Interviewer: An arginine at the start of a helix stands out in this site, touched by both chains of an antibody Fv. The target is a Type I restriction enzyme R protein N-terminal domain-containing protein.

Target sequence: MQTELNKVIAALQEFYAQEGFLLERDLGERTLTHRLAVYVERQFSGWQVDCNYDRLGERTLRLPHGSVVSTDDHLGKSVYPDIVVHQRDIPNNLLAIEVRKDSNHQPVEHDQHKLQALTDPHVWFAFATGVLVTLGRNKVSSSEVYVGGGIARPASLWFAERLRVSGLMETRDDGAQH

Starting Fv: VH: EVQLQESGAELMKPGASVKISCKATGYTITDDDMEWIKQRPGHSLEWIGEISPGLDAAYYNEKVKGKVTFTADASSNTAYMQLSSLTSEDSAVYYCARNDYGLDYWGQGTTLTVSS VL: DIELTQSPATLSVTPGDSVSLSCRASQSVSRRLHWYQQKSHESPRLLIKYASTLQSGIPSRFSGSGSGTDFTLSINSVETEDFGVYFCQQYSGLEVTFGGGTKLDIK

Modelled complex:
Amino acid sequence: MQTELNKVIAALQEFYAQEGFLLERDLGERTLTHRLAVYVERQFSGWQVDCNYDRLGERTLRLPHGSVVSTDDHLGKSVYPDIVVHQRDIPNNLLAIEVRKDSNHQPVEHDQHKLQALTDPHVWFAFATGVLVTLGRNKVSSSEVYVGGGIARPASLWFAERLRVSGLMETRDDGAQH
Amino acid sequence: EVQLQESGAELMKPGASVKISCKATGYTITDDDMEWIKQRPGHSLEWIGEISPGLDAAYYNEKVKGKVTFTADASSNTAYMQLSSLTSEDSAVYYCARNDYGLDYWGQGTTLTVSS
Amino acid sequence: DIELTQSPATLSVTPGDSVSLSCRASQSVSRRLHWYQQKSHESPRLLIKYASTLQSGIPSRFSGSGSGTDFTLSINSVETEDFGVYFCQQYSGLEVTFGGGTKLDIK
């Protein structure tokens, strides 16, 4: 888990260093997700990195080994992460990343439930780790880590602090001393 | 084979601090999160929070923020919980438990009595 | 916080009876709910994971069901070793919470 999270941090560092023109133009989540996936791929030698491209009615990519998960109290719609780190030829799902823009006003609960379902050990070929990143124009606005079908609370705090130390997230304001 | 051994019962005065230990055998504490649970006599289980010893990071229930500190020592395979500024409401049994898709192994409990 | 309400608070039964214990969540927790047993003077013991998955080493007379807000722990043919308190626990919310418990007593 810690190794994968450090690689995501390195991918985010490169993303913010290289993508200034896209971030200045305030392009959509799908474009930013695609660019981040390129930098994630650079960090994960020996893994396949795929981007689930779900825009404007285009078909969602199917995971090679199948994935059937519930994102709520009801059984059974297939869901796919925005970015996957996996192996296509054996059932080995390492990391799922969900990407949001901080200007997205849709309820975050859908993304949170999606990562809970995708990391749930009771689903077929669950992901070992899930990460939710909310991208601001210059910095990550928020982040969460998911393991075992739930939020990984100490890991989420650790990841956010690593982002702050790396200059990728705002330091706490005057009212937040932790 | 997995076992969590907590430190012994404590009798403390109000305003003092106490540190409860939880020594693991049969697994390495840096592999899993450890949970801390409070149970007052005749009451339900109350979640205090959790530590990820491998990350050296802890999350606390909002209700105990500023009261409790979790630490861990990987070389001794031991987790610790410190309670500060003790009051009679802190009198309880305190459990450590391993989280592996549920709290599958529990310490025997540490009884803390805070009396004036 | 997600509140878990267990009912009944106490259930008195004769060994051999079959029983059902209820846990209701204040909002959906999907299937992210565990069940524990605590016998007198003992630490809690994990019985059921993820609403319905039996923990290794737990007798098959225990079963769990439910999703969303309503959950049930069932014991088919209660044995004398089953008396104690049963707790549900959710891990869907940011804060972990437990129910108030159901005490299973001998009649």

How is that arginine held?

Designer: Target R153 forms a salt bridge with VH E50, lies against VH W47 and Y59, and hydrogen bonds to the backbone of VL G93 and L94. Every structure and effect on binding here is computed, not measured. Numbering runs sequentially along each chain, and binder residues are marked VH or VL.

Interviewer: The first step is VH A57W, in CDR-H2, where the alanine rests on target P154. What happens?

Designer: It is predicted to bind far worse, and the Fv has no reliable placement on the target. That leaves no new contacts to read, but tryptophan is probably too bulky so close to the helix. Alanine stays.

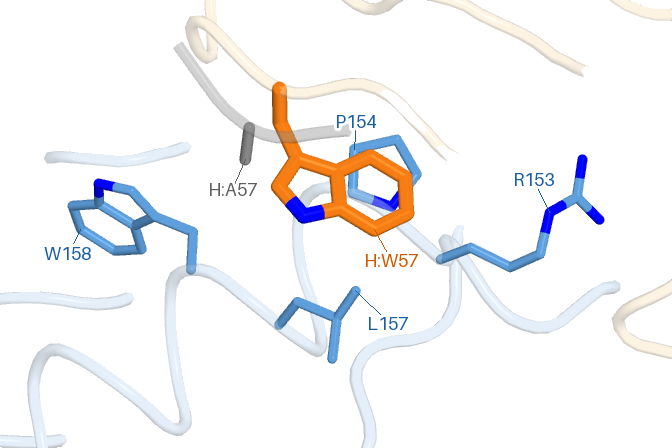
VH A57W near target R153, P154, L157 and W158, with the old side chain gray, the new one orange and target residues blue. Throughout, dashed lines are the polar contacts of just the one model drawn; the text counts only contacts that most of the models share.

Interviewer: What about VH Y59W? That tyrosine lies across target R153, P154 and L157.

Designer: It comes out far behind in the prediction. Tryptophan keeps those partners and adds target Q177, which also hydrogen bonds to the VH Y60 backbone. These contacts don't explain the loss, and tyrosine stays.

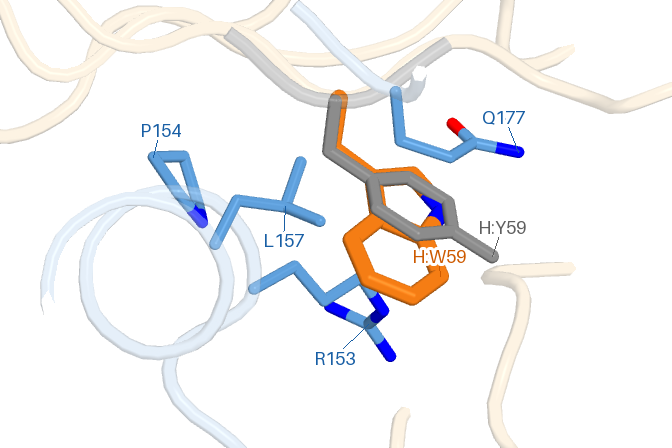
VH Y59W with target R153, P154, L157 and Q177.

Interviewer: In CDR-L3, VL S92 bonds through its backbone to target Q116. How does VL S92D fare?

Designer: Predicted binding is about the same, so it isn't kept. Aspartate only grazes target Q116, while VH A57 gains contact with target W158 and the VL Y91 backbone bonds to target R153. The gains and the loss may cancel.

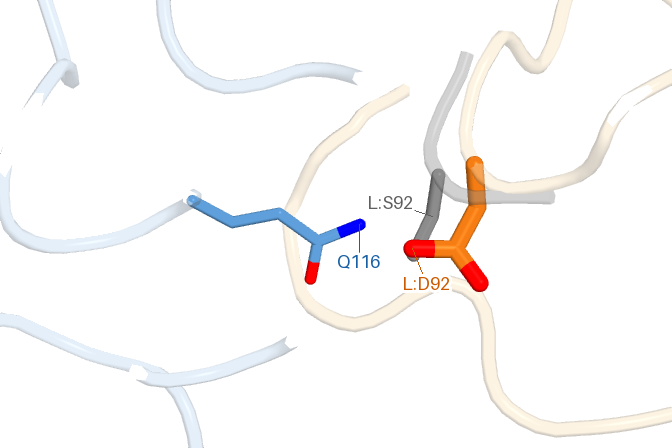
VL S92D with target Q116.

Interviewer: VH S52D changes a CDR-H2 serine that sits against target P154. What is the effect?

Designer: It is expected to help, and this becomes the best design so far. Aspartate still meets the proline, and VH A57 now reaches target W158. No salt bridge to the aspartate appears, so my inference is that this short side chain helps the loop settle against the helix.

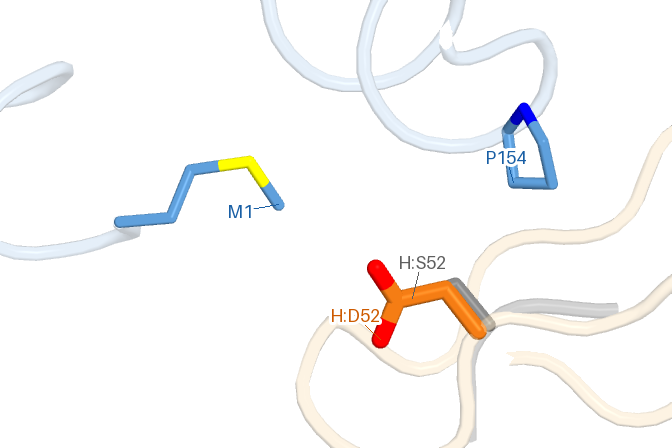
VH S52D with target M1 and P154.

Interviewer: On that design, VL T53 in CDR-L2 just brushes target H122. What does VL T53H do?

Designer: The prediction is essentially level. The new histidine makes fuller contact with target H122, but this loop contact seems to add little. Threonine remains.

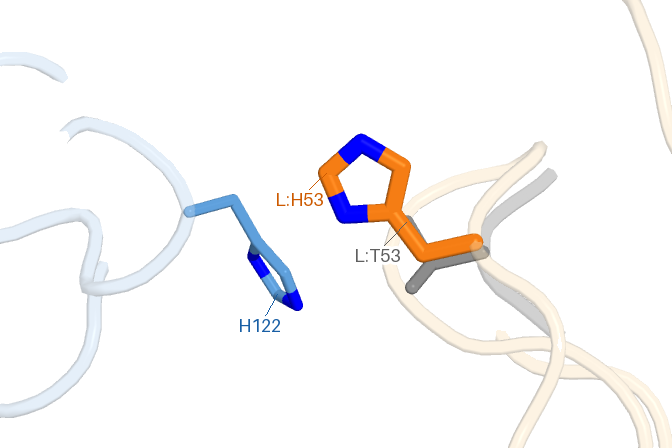
VL T53H with target H122.

Interviewer: Now VH Y59W returns, with VH D52 in place. The tyrosine still touches target R153, P154 and L157.

Designer: It is predicted to bind worse than the best design so far and is dropped. Tryptophan touches the same residues. Since it loses in both backgrounds, tyrosine's smaller ring or its hydroxyl may suit this helix face better.

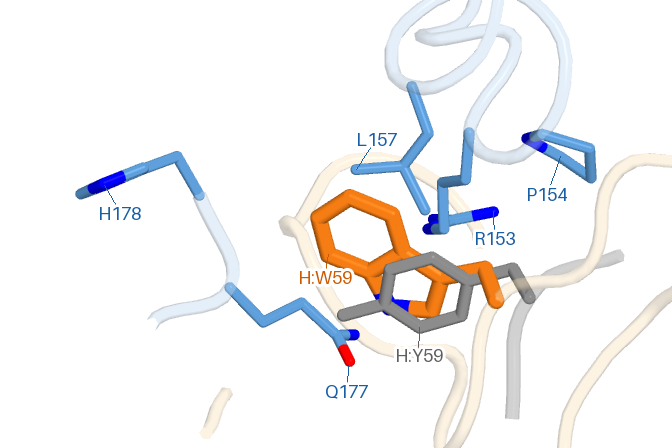
VH Y59W with target R153, P154, L157, Q177 and H178.

Interviewer: VL Y91F removes a hydroxyl in CDR-L3, from a residue whose backbone bonds to target R153. What follows?

Designer: It comes out ahead in the prediction and is carried forward with VH S52D. The backbone bond persists, and the changes lie elsewhere. VL Y50 gives up its contact and hydrogen bond with target D120, settles against target P121 and G148, and bonds to that glycine's backbone. VL R32 loses its bond to the target G149 backbone. Removing the hydroxyl plausibly lets neighboring side chains fit the target's loops better.

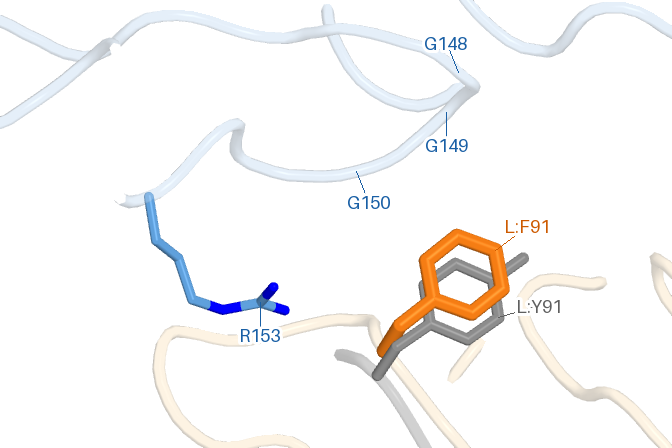
VL Y91F with target G148, G149, G150 and R153.

Interviewer: And VL Y50R, replacing that CDR-L2 tyrosine against target P121, H122 and G148?

Designer: That substitution is expected to hurt, so tyrosine stays. Arginine only skims target D120 and H122, forming no salt bridge, and the bond to target G148 is gone. A flexible, charged chain apparently cannot replace the ring's fit.

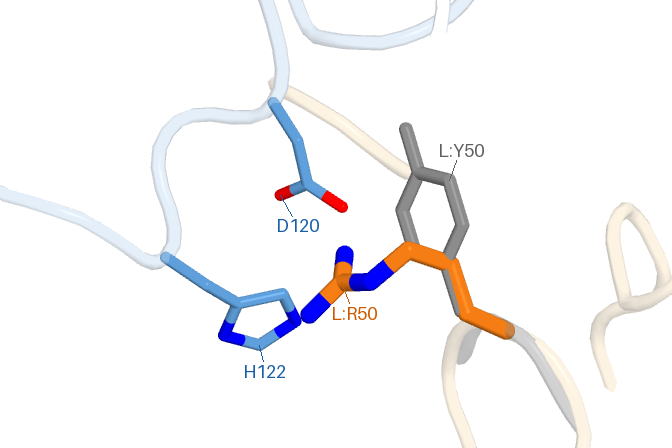
VL Y50R with target D120 and H122, the old binder laid onto the new pose.

Interviewer: VH L55, in CDR-H2, nestles among target Q2, A155 and W158. How about VH L55M?

Designer: It makes little predicted difference, and leucine is retained. Methionine keeps those contacts and adds target M1, while the VH G54 backbone bonds to target Q2. Either hydrophobic side chain seems to cover this patch adequately.

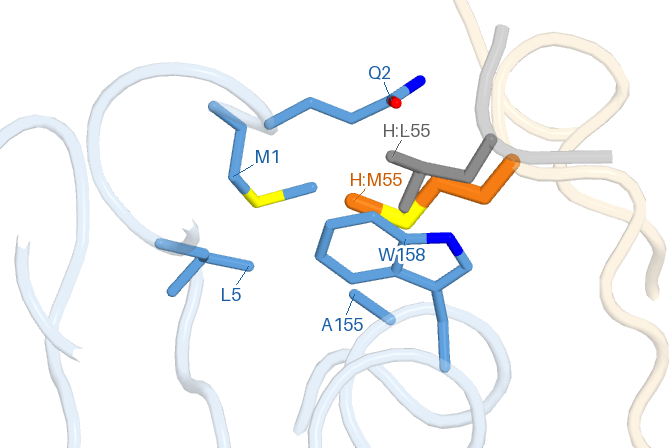
VH L55M with target M1, Q2, L5, A155 and W158.

Interviewer: Next door, VH D56 has no lasting contact with the target. What does VH D56N change?

Designer: It is expected neither to help nor to hurt. Asparagine finds no steady partner either, so the charge here probably matters little. Aspartate stays.

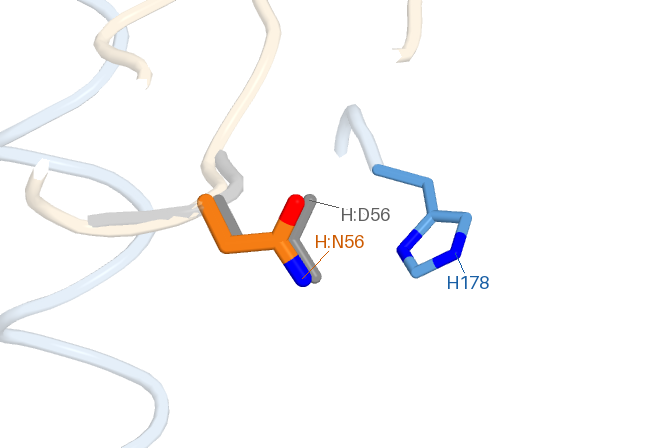
VH D56N with target H178.

Interviewer: VL E95Q neutralizes a CDR-L3 glutamate that lightly touches target R153. What is predicted?

Designer: About the same binding, and it isn't adopted. Glutamine's contact is just as marginal, which suggests the glutamate is not an important charge partner for the arginine.

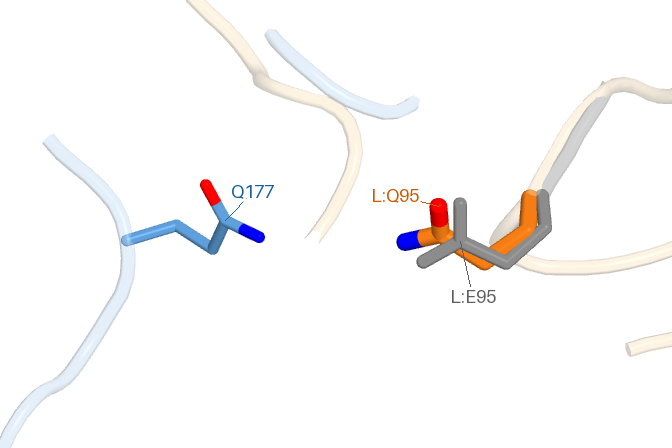
VL E95Q with target Q177.

Interviewer: What about VH L55N, at the leucine touching target Q2, A155 and W158?

Designer: This is expected to hurt greatly, and no dependable bound arrangement emerges. Asparagine is near leucine in size but polar. Given that methionine is tolerated, the likely need is a nonpolar surface against the target's alanine and tryptophan. Leucine stays.

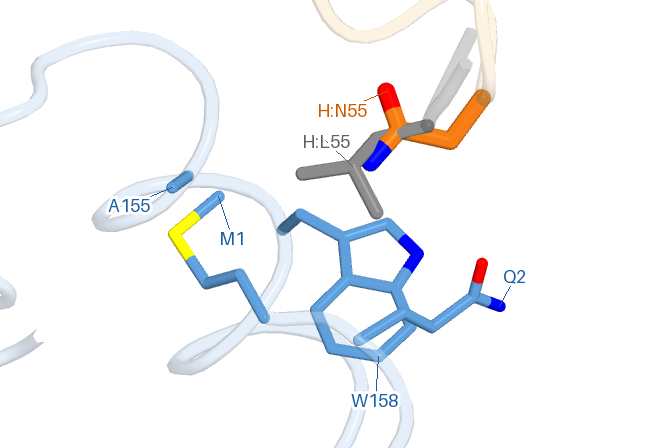
VH L55N laid onto the earlier design's pose, with target M1, Q2, A155 and W158.

Interviewer: VL G93S adds a side chain where the CDR-L3 backbone bonds to target R153. How does it do?

Designer: It comes out roughly even in the prediction, so glycine remains. Serine makes the same backbone bond, which presumably doesn't depend on which of these small residues supplies it.

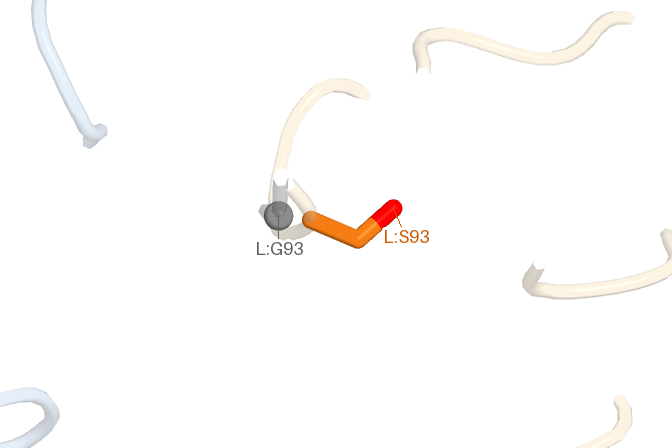
VL G93S, with no target residue close enough to be drawn.

Interviewer: VH D52E lengthens the acidic side chain resting on target P154. What happens at this step?

Designer: The variant falls far behind in the prediction. Glutamate has no stable target contact, and the Fv shifts on the target. The charge is unchanged, so length is the likely problem: serine and aspartate fit beside the proline, whereas glutamate apparently doesn't. Aspartate is kept.

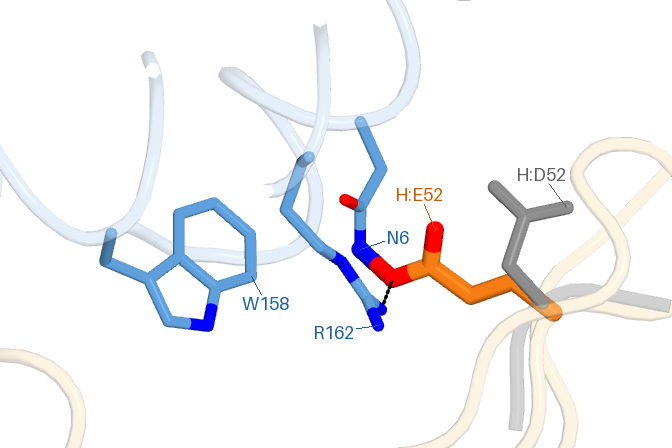
VH D52E with target N6, W158 and R162, the old binder laid onto the new pose.

Interviewer: VH I51, also in CDR-H2, makes only glancing contact with target P154. What of VH I51Y?

Designer: Predicted binding hardly moves, and isoleucine stays. Tyrosine engages the proline no more closely, so its ring probably lies away from the binding surface.

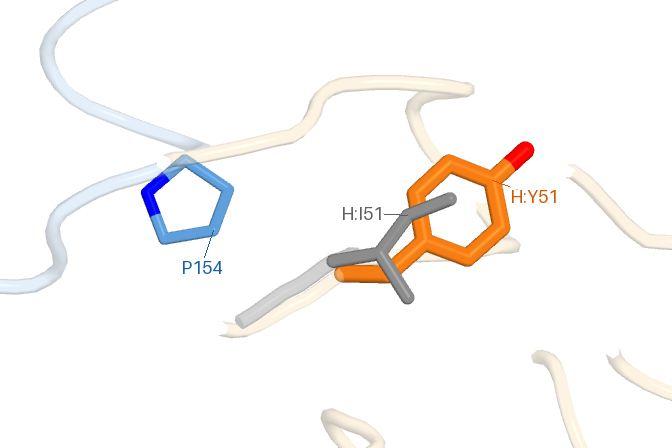
VH I51Y with target P154.

Interviewer: And VH I51W, from that same isoleucine at the fringe of target P154?

Designer: It is predicted to bind worse and is set aside. Tryptophan also scarcely reaches the proline, and the VL S92 backbone loses its bond to target Q116. Perhaps the larger ring system disturbs the Fv where tyrosine can be accommodated, though the local contacts don't show how.

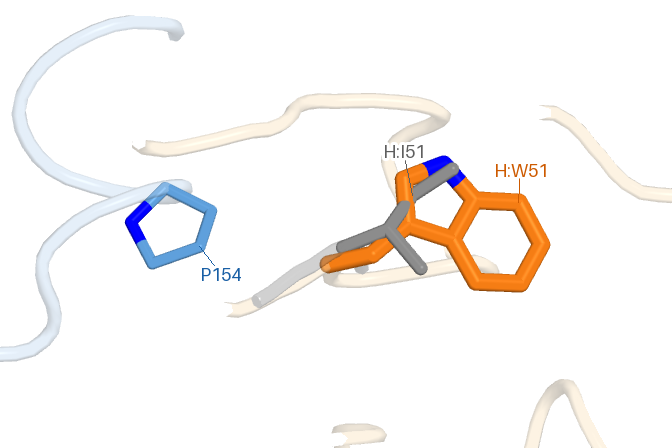
VH I51W with target P154.

Interviewer: Which design is best overall?

Designer: The one carrying VH S52D + VL Y91F. It is predicted to bind far better than the starting Fv, with a confidently modelled interface.

Final Fv: VH: EVQLQESGAELMKPGASVKISCKATGYTITDDDMEWIKQRPGHSLEWIGEIDPGLDAAYYNEKVKGKVTFTADASSNTAYMQLSSLTSEDSAVYYCARNDYGLDYWGQGTTLTVSS VL: DIELTQSPATLSVTPGDSVSLSCRASQSVSRRLHWYQQKSHESPRLLIKYASTLQSGIPSRFSGSGSGTDFTLSINSVETEDFGVYFCQQFSGLEVTFGGGTKLDIK

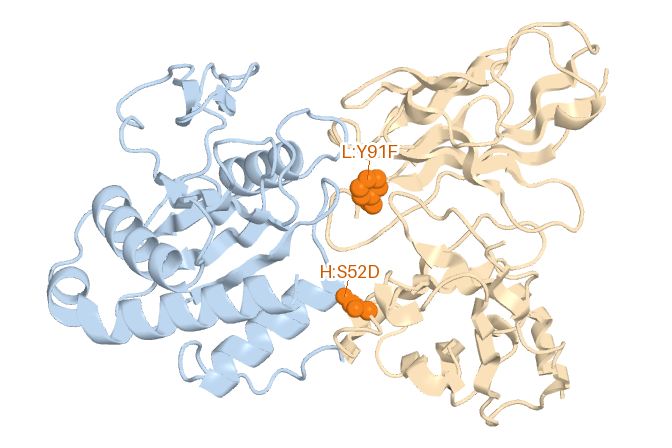
The whole final complex, with the target pale blue, the binder pale orange and the side chains of VH S52D + VL Y91F as orange spheres.

Interviewer: What does this target want from a binder?

Designer: The predictions favor a close fit along the helix from target R153 to W158. The arginine is held by acidic VH E50, aromatic VH W47 and Y59, and the backbone of VL F91, G93 and L94, although VH E50 and W47 are never varied. Along the helix, the preferences are a short aspartate at VH 52, hydrophobic leucine or methionine at VH 55, a small residue at VH 57, and tyrosine over tryptophan at VH 59.

At the target's loops, they favor tyrosine at VL 50, which joins VH Y101 against target P121 and G148, and phenylalanine at VL 91. VL R32 and the VL S92 backbone hold target Q116.

They argue against tryptophan at VH 51, 57 or 59, a longer acid at VH 52, polar asparagine at VH 55 and arginine at VL 50. Neutralizing peripheral acids changes little, and extra contacts alone don't ensure better predicted binding.